# Designing an antibody Fv against a molybdopterin synthase sulfur carrier

An arginine on a helix is the landmark of this site, with an isoleucine one turn along and glutamates scattered around it. The target is the sulfur carrier subunit of molybdopterin synthase from a Chloroflexota bacterium. All structures and binding effects here are computed predictions, not lab measurements.

Target: MRIKVRGFLTVREVLGGPKELTLEMNEATIAGLLRELSIQFGESFEKMFFDPESGVVNGQVAILVNGRHHSHLPDGLNTVLKDGDDVALFPPIAGG

Starting Fv: VH: QVQLQQSGPELVRPGASVKMSCKASGYTSTHLIIHWVKQRPGQALEWIGMIWSLGLDITLNQKFRGKATLNVDKSSNTAYMQLSSLTSEDSAVYYCARDGRPIDYWGQGTTLTVSS VL: DIQMTQSPASLSASVGETVTITCRASENINKNLTWYQQKQGKSPQLLVYNADNLAEGVPSRFSGSGSGTQFSLKINSLQPEDFGGYFCQHRLSPRLTFGGGTKLEVK

Co-folded model of the target and the binder:
């Protein structure tokens, strides 16, 4: 399957500059997608999207699947992705 | 260099369980993506599954669901595989291998012999 | 599921000969194919990744080629240390699929 990935704001730079990437995967969840991006983009991606101690996804990032925030999906990060899905990634938002 | 050190050979009875380990060293990332692979004597390699220490992502080959259980200890950088309900068909060498796109480092293998 | 068909299953050759091993995918896998050497009783070692990229430290007498469904590993001027097992592998995250292997034996 082919998954479209778009990085916004500082995420775009972490993903190497392009507005859009296509990843080919056989079986994909949101967690699996993040794994492939971690392999490809390394420590800068990992520091942005994960708490280094716990390994849990940073609560301040946003991961949208076809416009829906992952926290509003019934399976969260275990959400199964489909061919042609659009995944939008946003950096941590500093709260006031 | 990345090195994967697997636990030693195992000789077990049918019906038992076994747990084997794969310790990574020389790895500069806090992430461990490990595949487990089975190879019976004179036969091709067979993919068992994959585990990722960051994000807690696990995928198993359907053939090994109920047979293999994958775990990882992030603090010791060690992956584990447990095989249950052992039969003679489980006698094989089991490899762990790191996924850095491509699969670039392999452990030395753990030989499992299931004998009545 | 994608199947990898590797041929020949065994091959006899002399030191100094050039040999070619092939791997066929059941569907288009672009260049997502990796070659490994596995000597008897040893773990696999990476030779070629992305079909035609030689891994670090691998002698230049090894080369890979192919795209789509047909792939080849060529070994020019065989050396004594080249005899052993070879297999192809396809990676489509998270799955791995392996060819059946080729045993390269001294004639």
């Amino acid at each position: 399957m082919r998954i479209k990935v778009r990085g916004f704001l500082t995420v775009r730079e972490v993903l190497g500059g392009p507005k859009e990437l296509t990843l080919e995967m056989n079986e994909a969840t949101i967690a699996g997608l993040l794994r492939e991006l971690s392999i490809q983009f390394g420590e800068s991606f990992e520091k942005m999207f994960f708490d280094p101690e716990s390994g849990v996804v940073n609560g301040q990032v946003a991961i949208l699947v076809n416009g829906r925030h992952h926290s509003h999906l019934p399976d969260g990060l275990n959400t199964v992705l489909k061919d042609g899905d659009d995944v939008a990634l946003f950096p941590p938002i500093a709260g006031g | 260099q990345v090195q994967l050190q697997q636990s030693g050979p195992e000789l077990v009875r049918p019906g038992a369980s076994v747990k084997m380990s794969c310790k990574a060293s020389g790895y500069t990332s806090t992430h461990l993506i490990i595949h487990w692979v089975k190879q019976r004597p004179g036969q091709a390699l067979e993919w068992i599954g994959m585990i990722w220490s960051l994000g807690l992502d696990i995928t198993l080959n359907q053939k090994f669901r109920g047979k293999a259980t994958l775990n990882v200890d992030k603090s010791s950088n060690t992956a584990y595989m447990q095989l249950s309900s052992l039969t003679s068909e489980d006698s094989a060498v089991y490899y762990c291998a790191r996924d850095g796109r491509p699969i670039d480092y392999w452990g030395q293998g753990t030989t499992l012999t299931v004998s009545s | 599921d994608i199947q990898m068909t590797q041929s020949p299953a065994s091959l006899s050759a002399s030191v100094g000969e050039t040999v070619t091993i092939t791997c066929r995918a059941s569907e288009n896998i672009n260049k997502n194919l990796t070659w490994y050497q596995q000597k008897q009783g040893k773990s696999p070692q990476l030779l070629v990744y992305n079909a035609d990229n030689l891994a670090e430290g691998v002698p230049s007498r090894f080369s890979g080629s192919g795209s789509g469904t047909q792939f080849s590993l060529k070994i020019n001027s065989l050396q004594p240390e080249d005899f052993g097992g070879y297999f192809c592998q396809h990676r489509l995250s998270p799955r791995l699929t392996f060819g059946g292997g080729t045993k390269l034996e001294v004639k």

Numbering is sequential along each chain. Binder residues carry VH or VL, and bare residue names belong to the target. That arginine, R35, starts out against VH I33, M50 and W52, with a salt bridge to VH D57. Each mutant is built on the best design so far, the incumbent, and compared with it.

## The E24–N26 stretch and the R35 helix

The first swap is VL L92I, in CDR-L3, where leucine lies against E24, M25 and N26 as a target strand turns into a loop. It seems not to matter for predicted binding, so the starting design stays. Isoleucine keeps M25 and N26 but lets go of E24, suggesting that this touch alone is worth little.

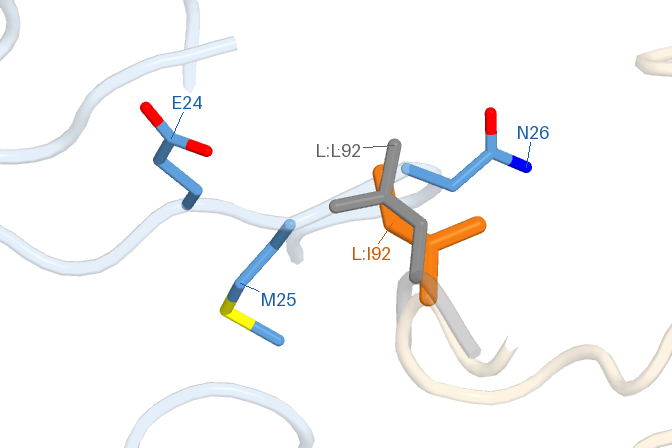
VL L92I beside E24, M25 and N26, with the old side chain gray, the new one orange and the target's residues blue. Dashes in these pictures mark polar contacts in a single prediction; the description keeps to bonds found in a majority of the models.

Next come VH I33V, VH R101S and VL L92F together. VH I33 rests on R35 and I39, VH R101 leans on I39 and hydrogen-bonds to Q40, and VL L92 covers E24 through N26. As a result of these swaps, predicted affinity increases, and this mutant becomes the incumbent.

Valine keeps I39, and serine hydrogen-bonds to E36. Phenylalanine covers the same stretch as leucine and adds a backbone-to-backbone hydrogen bond with N26, while VL S93 gives up its bonds to N26, R35 and E36. The loops may settle more comfortably this way, but no single swap can take the credit.

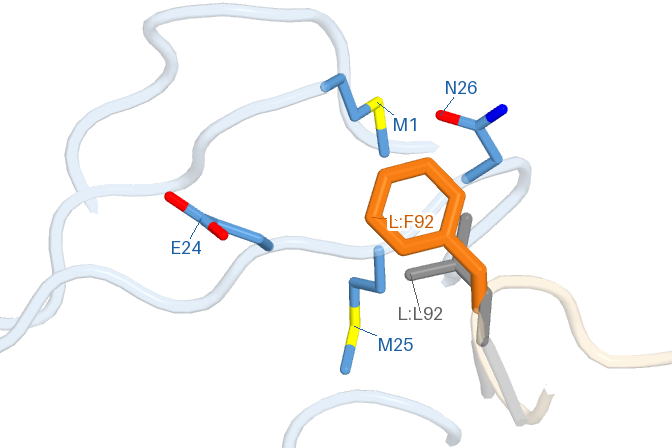
VL L92F with the target's M1, E24, M25 and N26.

VH D57E lengthens the CDR-H2 acid that pairs with R35. After this swap, the modelled affinity for the target is higher, and the glutamate is carried forward. The salt bridge remains, so the likely benefit is geometric: an extra methylene may let the carboxylate meet the arginine with less strain.

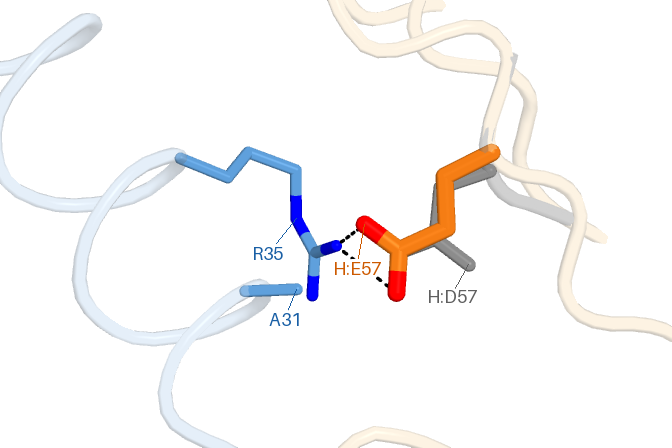
VH D57E with the target's A31 and R35.

## Heavy-chain loops facing I39, E46 and F50

The next mutant combines VH L54M, VH G55A and VH S101L. In the incumbent, VH L54 sits against E46 and F50, VH G55 only grazes the target's own G55, and VH S101 bonds to E36. The combination looks very harmful to predicted binding and is dropped.

Methionine and alanine keep much the same contacts, while leucine trades the E36 bond for contact with I39 and Q40. Losing that polar partner is a plausible cause, though the CDR-H2 swaps could also disturb their loop.

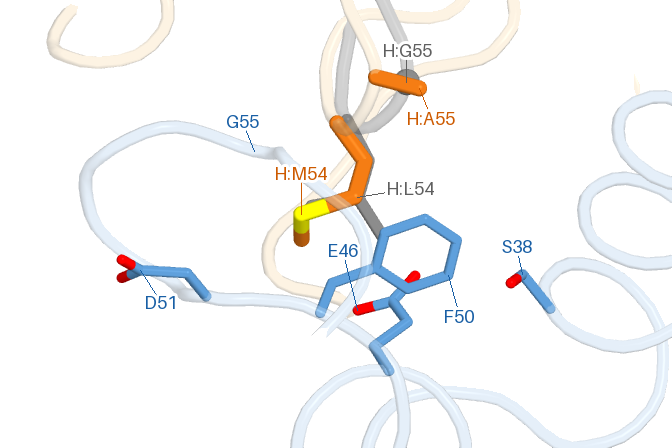
VH L54M and VH G55A with the target's S38, E46, F50, D51 and G55.

VH H31I, VH V33A and VH S101R touch both CDR-H1 and CDR-H3. The histidine rests on E46 and hydrogen-bonds to it, the valine now contacts both R35 and I39, and the serine holds E36. With these swaps, computed affinity falls sharply.

Isoleucine finds no steady partner, and alanine reaches only I39. Arginine makes a salt bridge with E36 and bonds to Q40, while VH L54 picks up P52 and G55, and VL N30 picks up E24. These gains apparently cannot offset what CDR-H1 gives up.

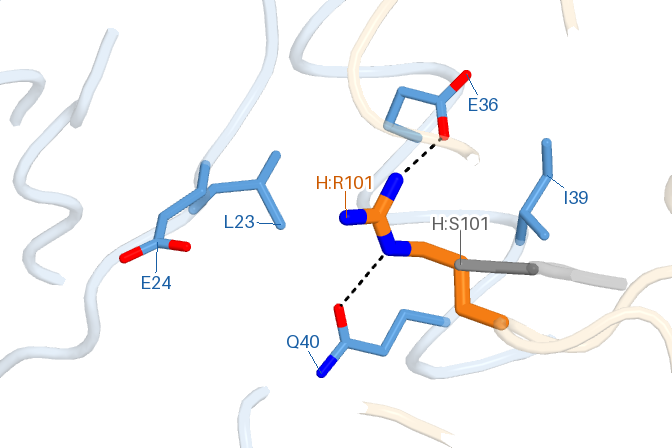
VH S101R with the target's L23, E24, E36, I39 and Q40.

VH V33A on its own trims the side chain that meets R35 and I39. Afterward, the predicted affinity is far lower, and the Fv has no reliable placement on the target. Alanine probably leaves a gap against the helix, and this swap could account for much of the previous mutant's loss.

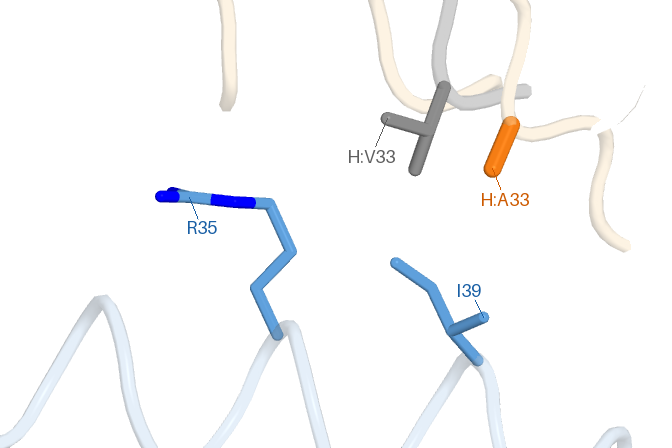
VH V33A with the target's R35 and I39.

VH G100Y puts a large ring in CDR-H3, where glycine just brushes I39. This seems to hurt modelled binding badly. Tyrosine makes hardly more contact, and neighboring VH S101 loses its bond to E36. The loop may need glycine's small size or backbone freedom to position that serine.

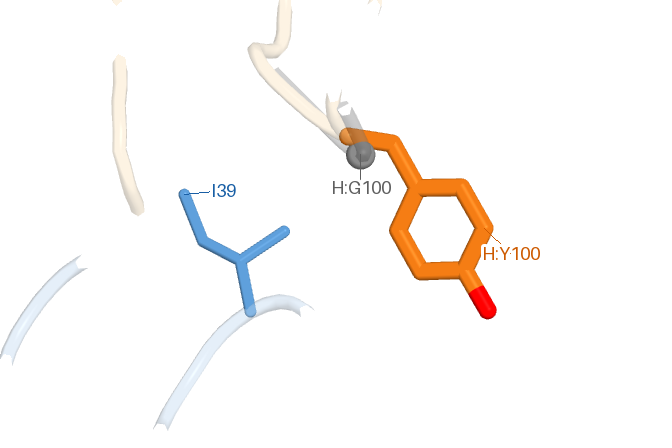
VH G100Y next to the target's I39.

## Rings and charges across both chains

Now take VH W52F, VL R91Y and VL F92Y. The tryptophan lies against R35 and F50, the arginine forms a salt bridge with E36, and the phenylalanine covers E24 through N26. As a result of the three swaps, expected affinity drops steeply, and no dependable binding pose emerges. A smaller ring against R35, a missing charge opposite E36 and an added hydroxyl are all suspects, and this mutant cannot separate them.

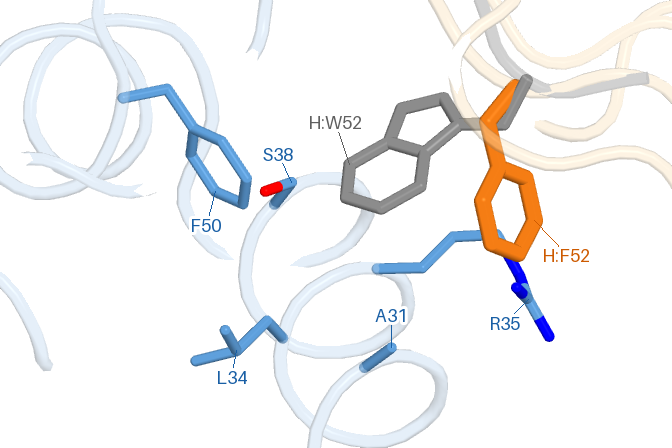
VH W52F, with the mutant laid onto the incumbent's pose, near A31, L34, R35, S38 and F50.

VH D99K reverses the charge of a CDR-H3 residue that has only marginal contact with I39. After the reversal, the computed affinity is much lower and the placement of the Fv is uncertain. Target contacts don't explain this. The aspartate may support the loop's own structure.

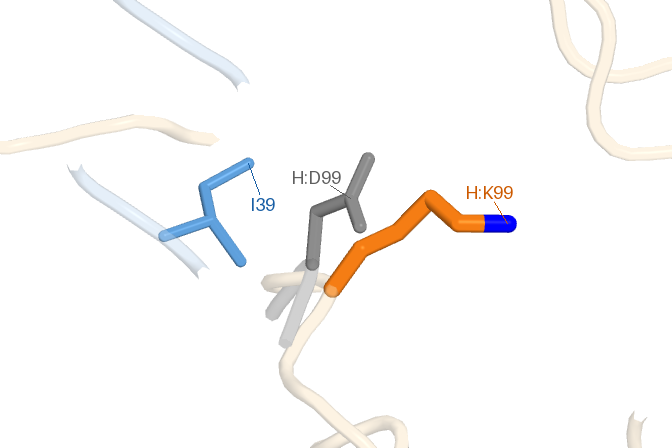
VH D99K, with the mutant laid onto the incumbent's pose, near I39.

VH H31R, VH S101R and VL F92P replace the histidine at E46, the serine at E36 and the ring along E24 through N26. The set appears to hurt predicted binding, so the incumbent stands.

VH R31 forms a salt bridge with E46, but VH S29 loses its hydrogen bond there. VH R101 bonds to Q40 instead of E36. Proline touches only N26 and lacks its predecessor's backbone bond, while VL S93 picks up bonds to E27, R35 and E36. The new polar contacts may simply not repay the lost coverage of the strand.

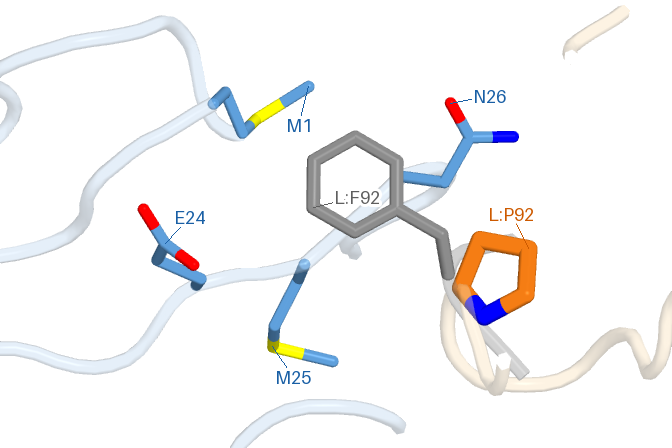
VL F92P with the target's M1, E24, M25 and N26.

## CDR-L3 and the N26–E27 loop

VL P94L replaces a proline that rests on E27. With this swap, modelled affinity decreases greatly, and the complex cannot be placed with confidence. Leucine is also nonpolar, so what goes missing is probably proline's compact shape or its restraint on the backbone.

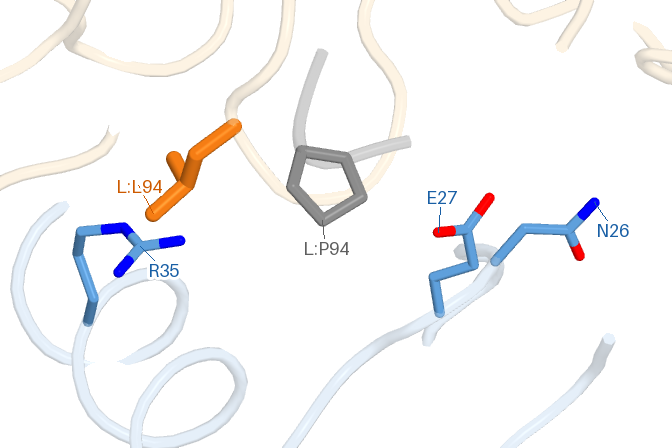
VL P94L, with the mutant laid onto the incumbent's pose, near N26, E27 and R35.

VL S93H enlarges a residue that only skims N26 and E27 in the incumbent. After the swap, the predicted affinity for the target is far lower.

The histidine itself looks well connected: it contacts M25, hydrogen-bonds to R35 and E36, and makes a backbone bond with N26. However, VL F92 loses its own bond to N26, VL P94 leaves E27, and VH S101 releases E36. It seems to win its contacts by displacing its neighbors, so judge a swap by the whole interface.

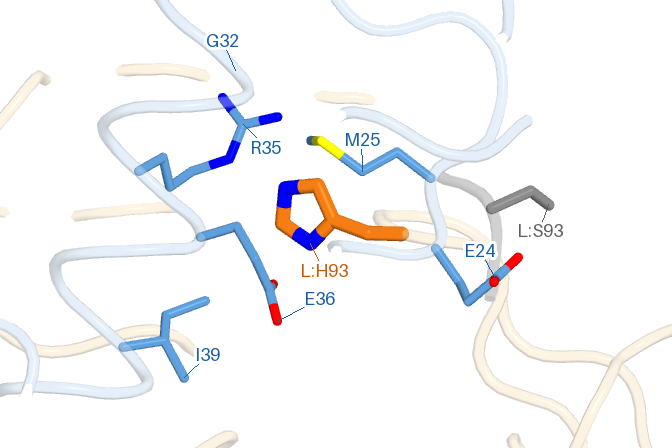
VL S93H, with the old binder laid onto the new pose, among E24, M25, G32, R35, E36 and I39.

VH S101N, VL F92N and VL P94Y change the residues facing E36, the E24–N26 stretch and E27, respectively. Together they seem to do serious harm to computed binding.

VH N101 scarcely reaches E36 or I39, and VL N92 touches only N26. Tyrosine still lies on E27, but VL R95 loses its salt bridge there, while VL S93 gains a backbone hydrogen bond to R35. The loss is probably spread over several weakened contacts.

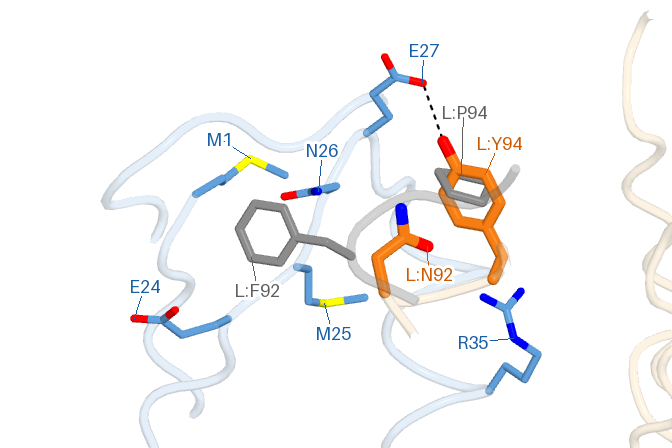
VL P94Y and VL F92N with the target's M1, E24, M25, N26, E27 and R35.

VL P94R puts a positive charge where proline meets the acidic E27. As a result, predicted affinity decreases sharply, with no trustworthy pose. Since leucine fares similarly, the position likely depends on proline's shape, and a complementary charge is no substitute.

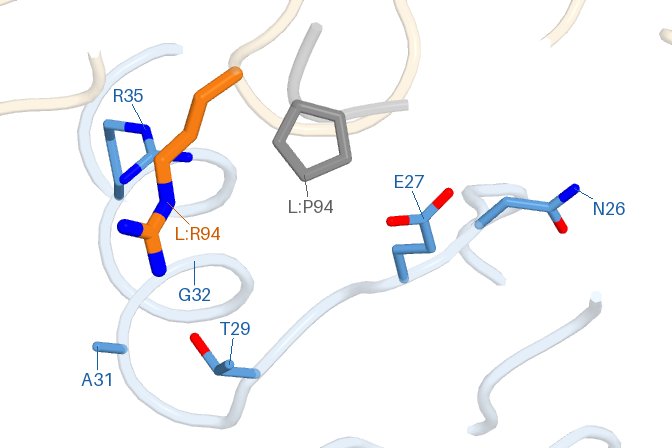
VL P94R, with the mutant laid onto the incumbent's pose, near N26, E27, T29, A31, G32 and R35.

## Around R35 and the neighboring strand

VH E57T, VH G100L and VL N30V replace the acid paired with R35, the glycine near I39 and a CDR-L1 asparagine that hydrogen-bonds to E24. After these swaps, the expected affinity is much lower and the binding mode is unresolved. Threonine cannot form the salt bridge, valine lacks a polar side chain, and leucine may distort CDR-H3 as tyrosine seems to. Any of these could contribute.

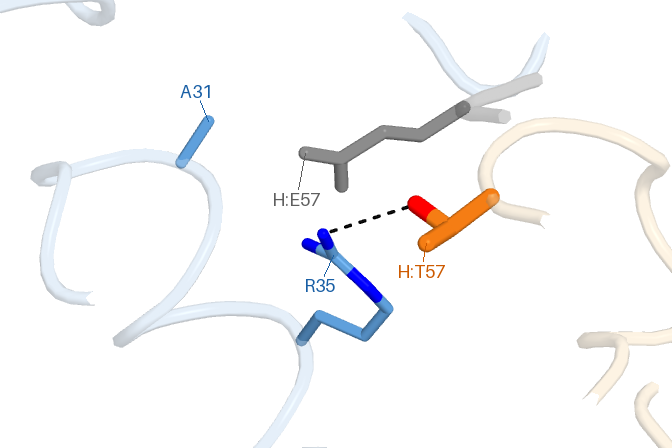
VH E57T with the target's A31 and R35.

VH V33L, VL F92Y and VL P94G alter the nonpolar contacts with R35 and I39, with E24 through N26, and with E27. This set seems to hurt predicted binding severely, and no convincing complex forms in the model. Glycine could loosen CDR-L3, and leucine branches differently from valine or isoleucine. Tyrosine at VL 92 is never tested alone, so its share is unknown.

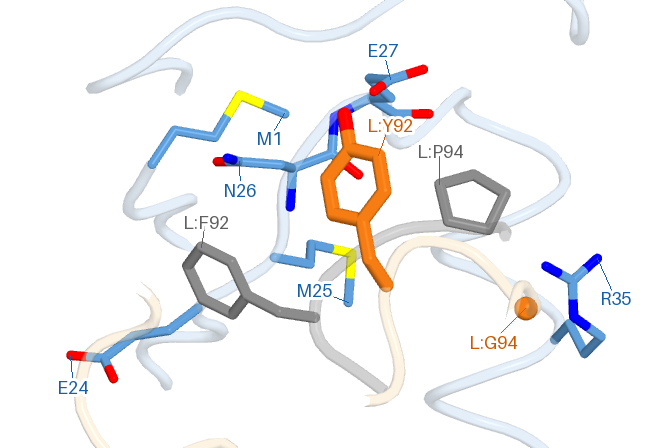
VL F92Y and VL P94G, with the mutant laid onto the incumbent's pose, near M1, E24, M25, N26, E27 and R35.

## The complex as a whole

The best design carries VH I33V, VH D57E, VH R101S and VL L92F. Its predicted binding is far better than the starting Fv's, though the modelled interface is only moderately certain.

Final Fv: VH: QVQLQQSGPELVRPGASVKMSCKASGYTSTHLVIHWVKQRPGQALEWIGMIWSLGLEITLNQKFRGKATLNVDKSSNTAYMQLSSLTSEDSAVYYCARDGSPIDYWGQGTTLTVSS VL: DIQMTQSPASLSASVGETVTITCRASENINKNLTWYQQKQGKSPQLLVYNADNLAEGVPSRFSGSGSGTQFSLKINSLQPEDFGGYFCQHRFSPRLTFGGGTKLEVK

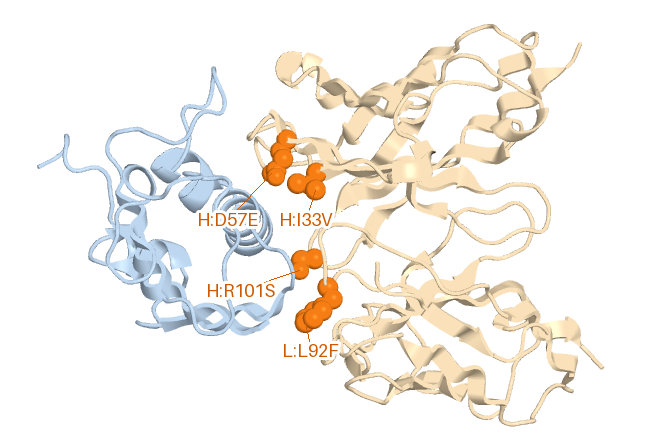
The final complex, with the target pale blue, the binder pale orange and the side chains that differ from the start as orange spheres.

The predictions favor surrounding R35 with VH V33, M50 and W52 and pairing its charge with glutamate at VH 57. VH 33 seems to need more bulk than alanine against R35 and I39. VH W52 and L54 cover F50, and framework VH K74 bonds to the backbone of P52.

The target's glutamates have polar partners in the favored design: VH S29 and H31 for E46, VH S101 and VL R91 for E36, VL R95 for E27, and VL N30 for E24. VL F92 covers the strand and makes a backbone bond with N26. Support for most of these choices comes from contacts or combined swaps rather than isolated tests.

The single swaps argue for keeping proline at VL 94, a small serine at VL 93, and aspartate and glycine at VH 99 and 100. Avoid adding bulk or positive charge at these positions just to reach the target, because the predictions favor leaving them as they are, probably to preserve the shape of both CDR3 loops.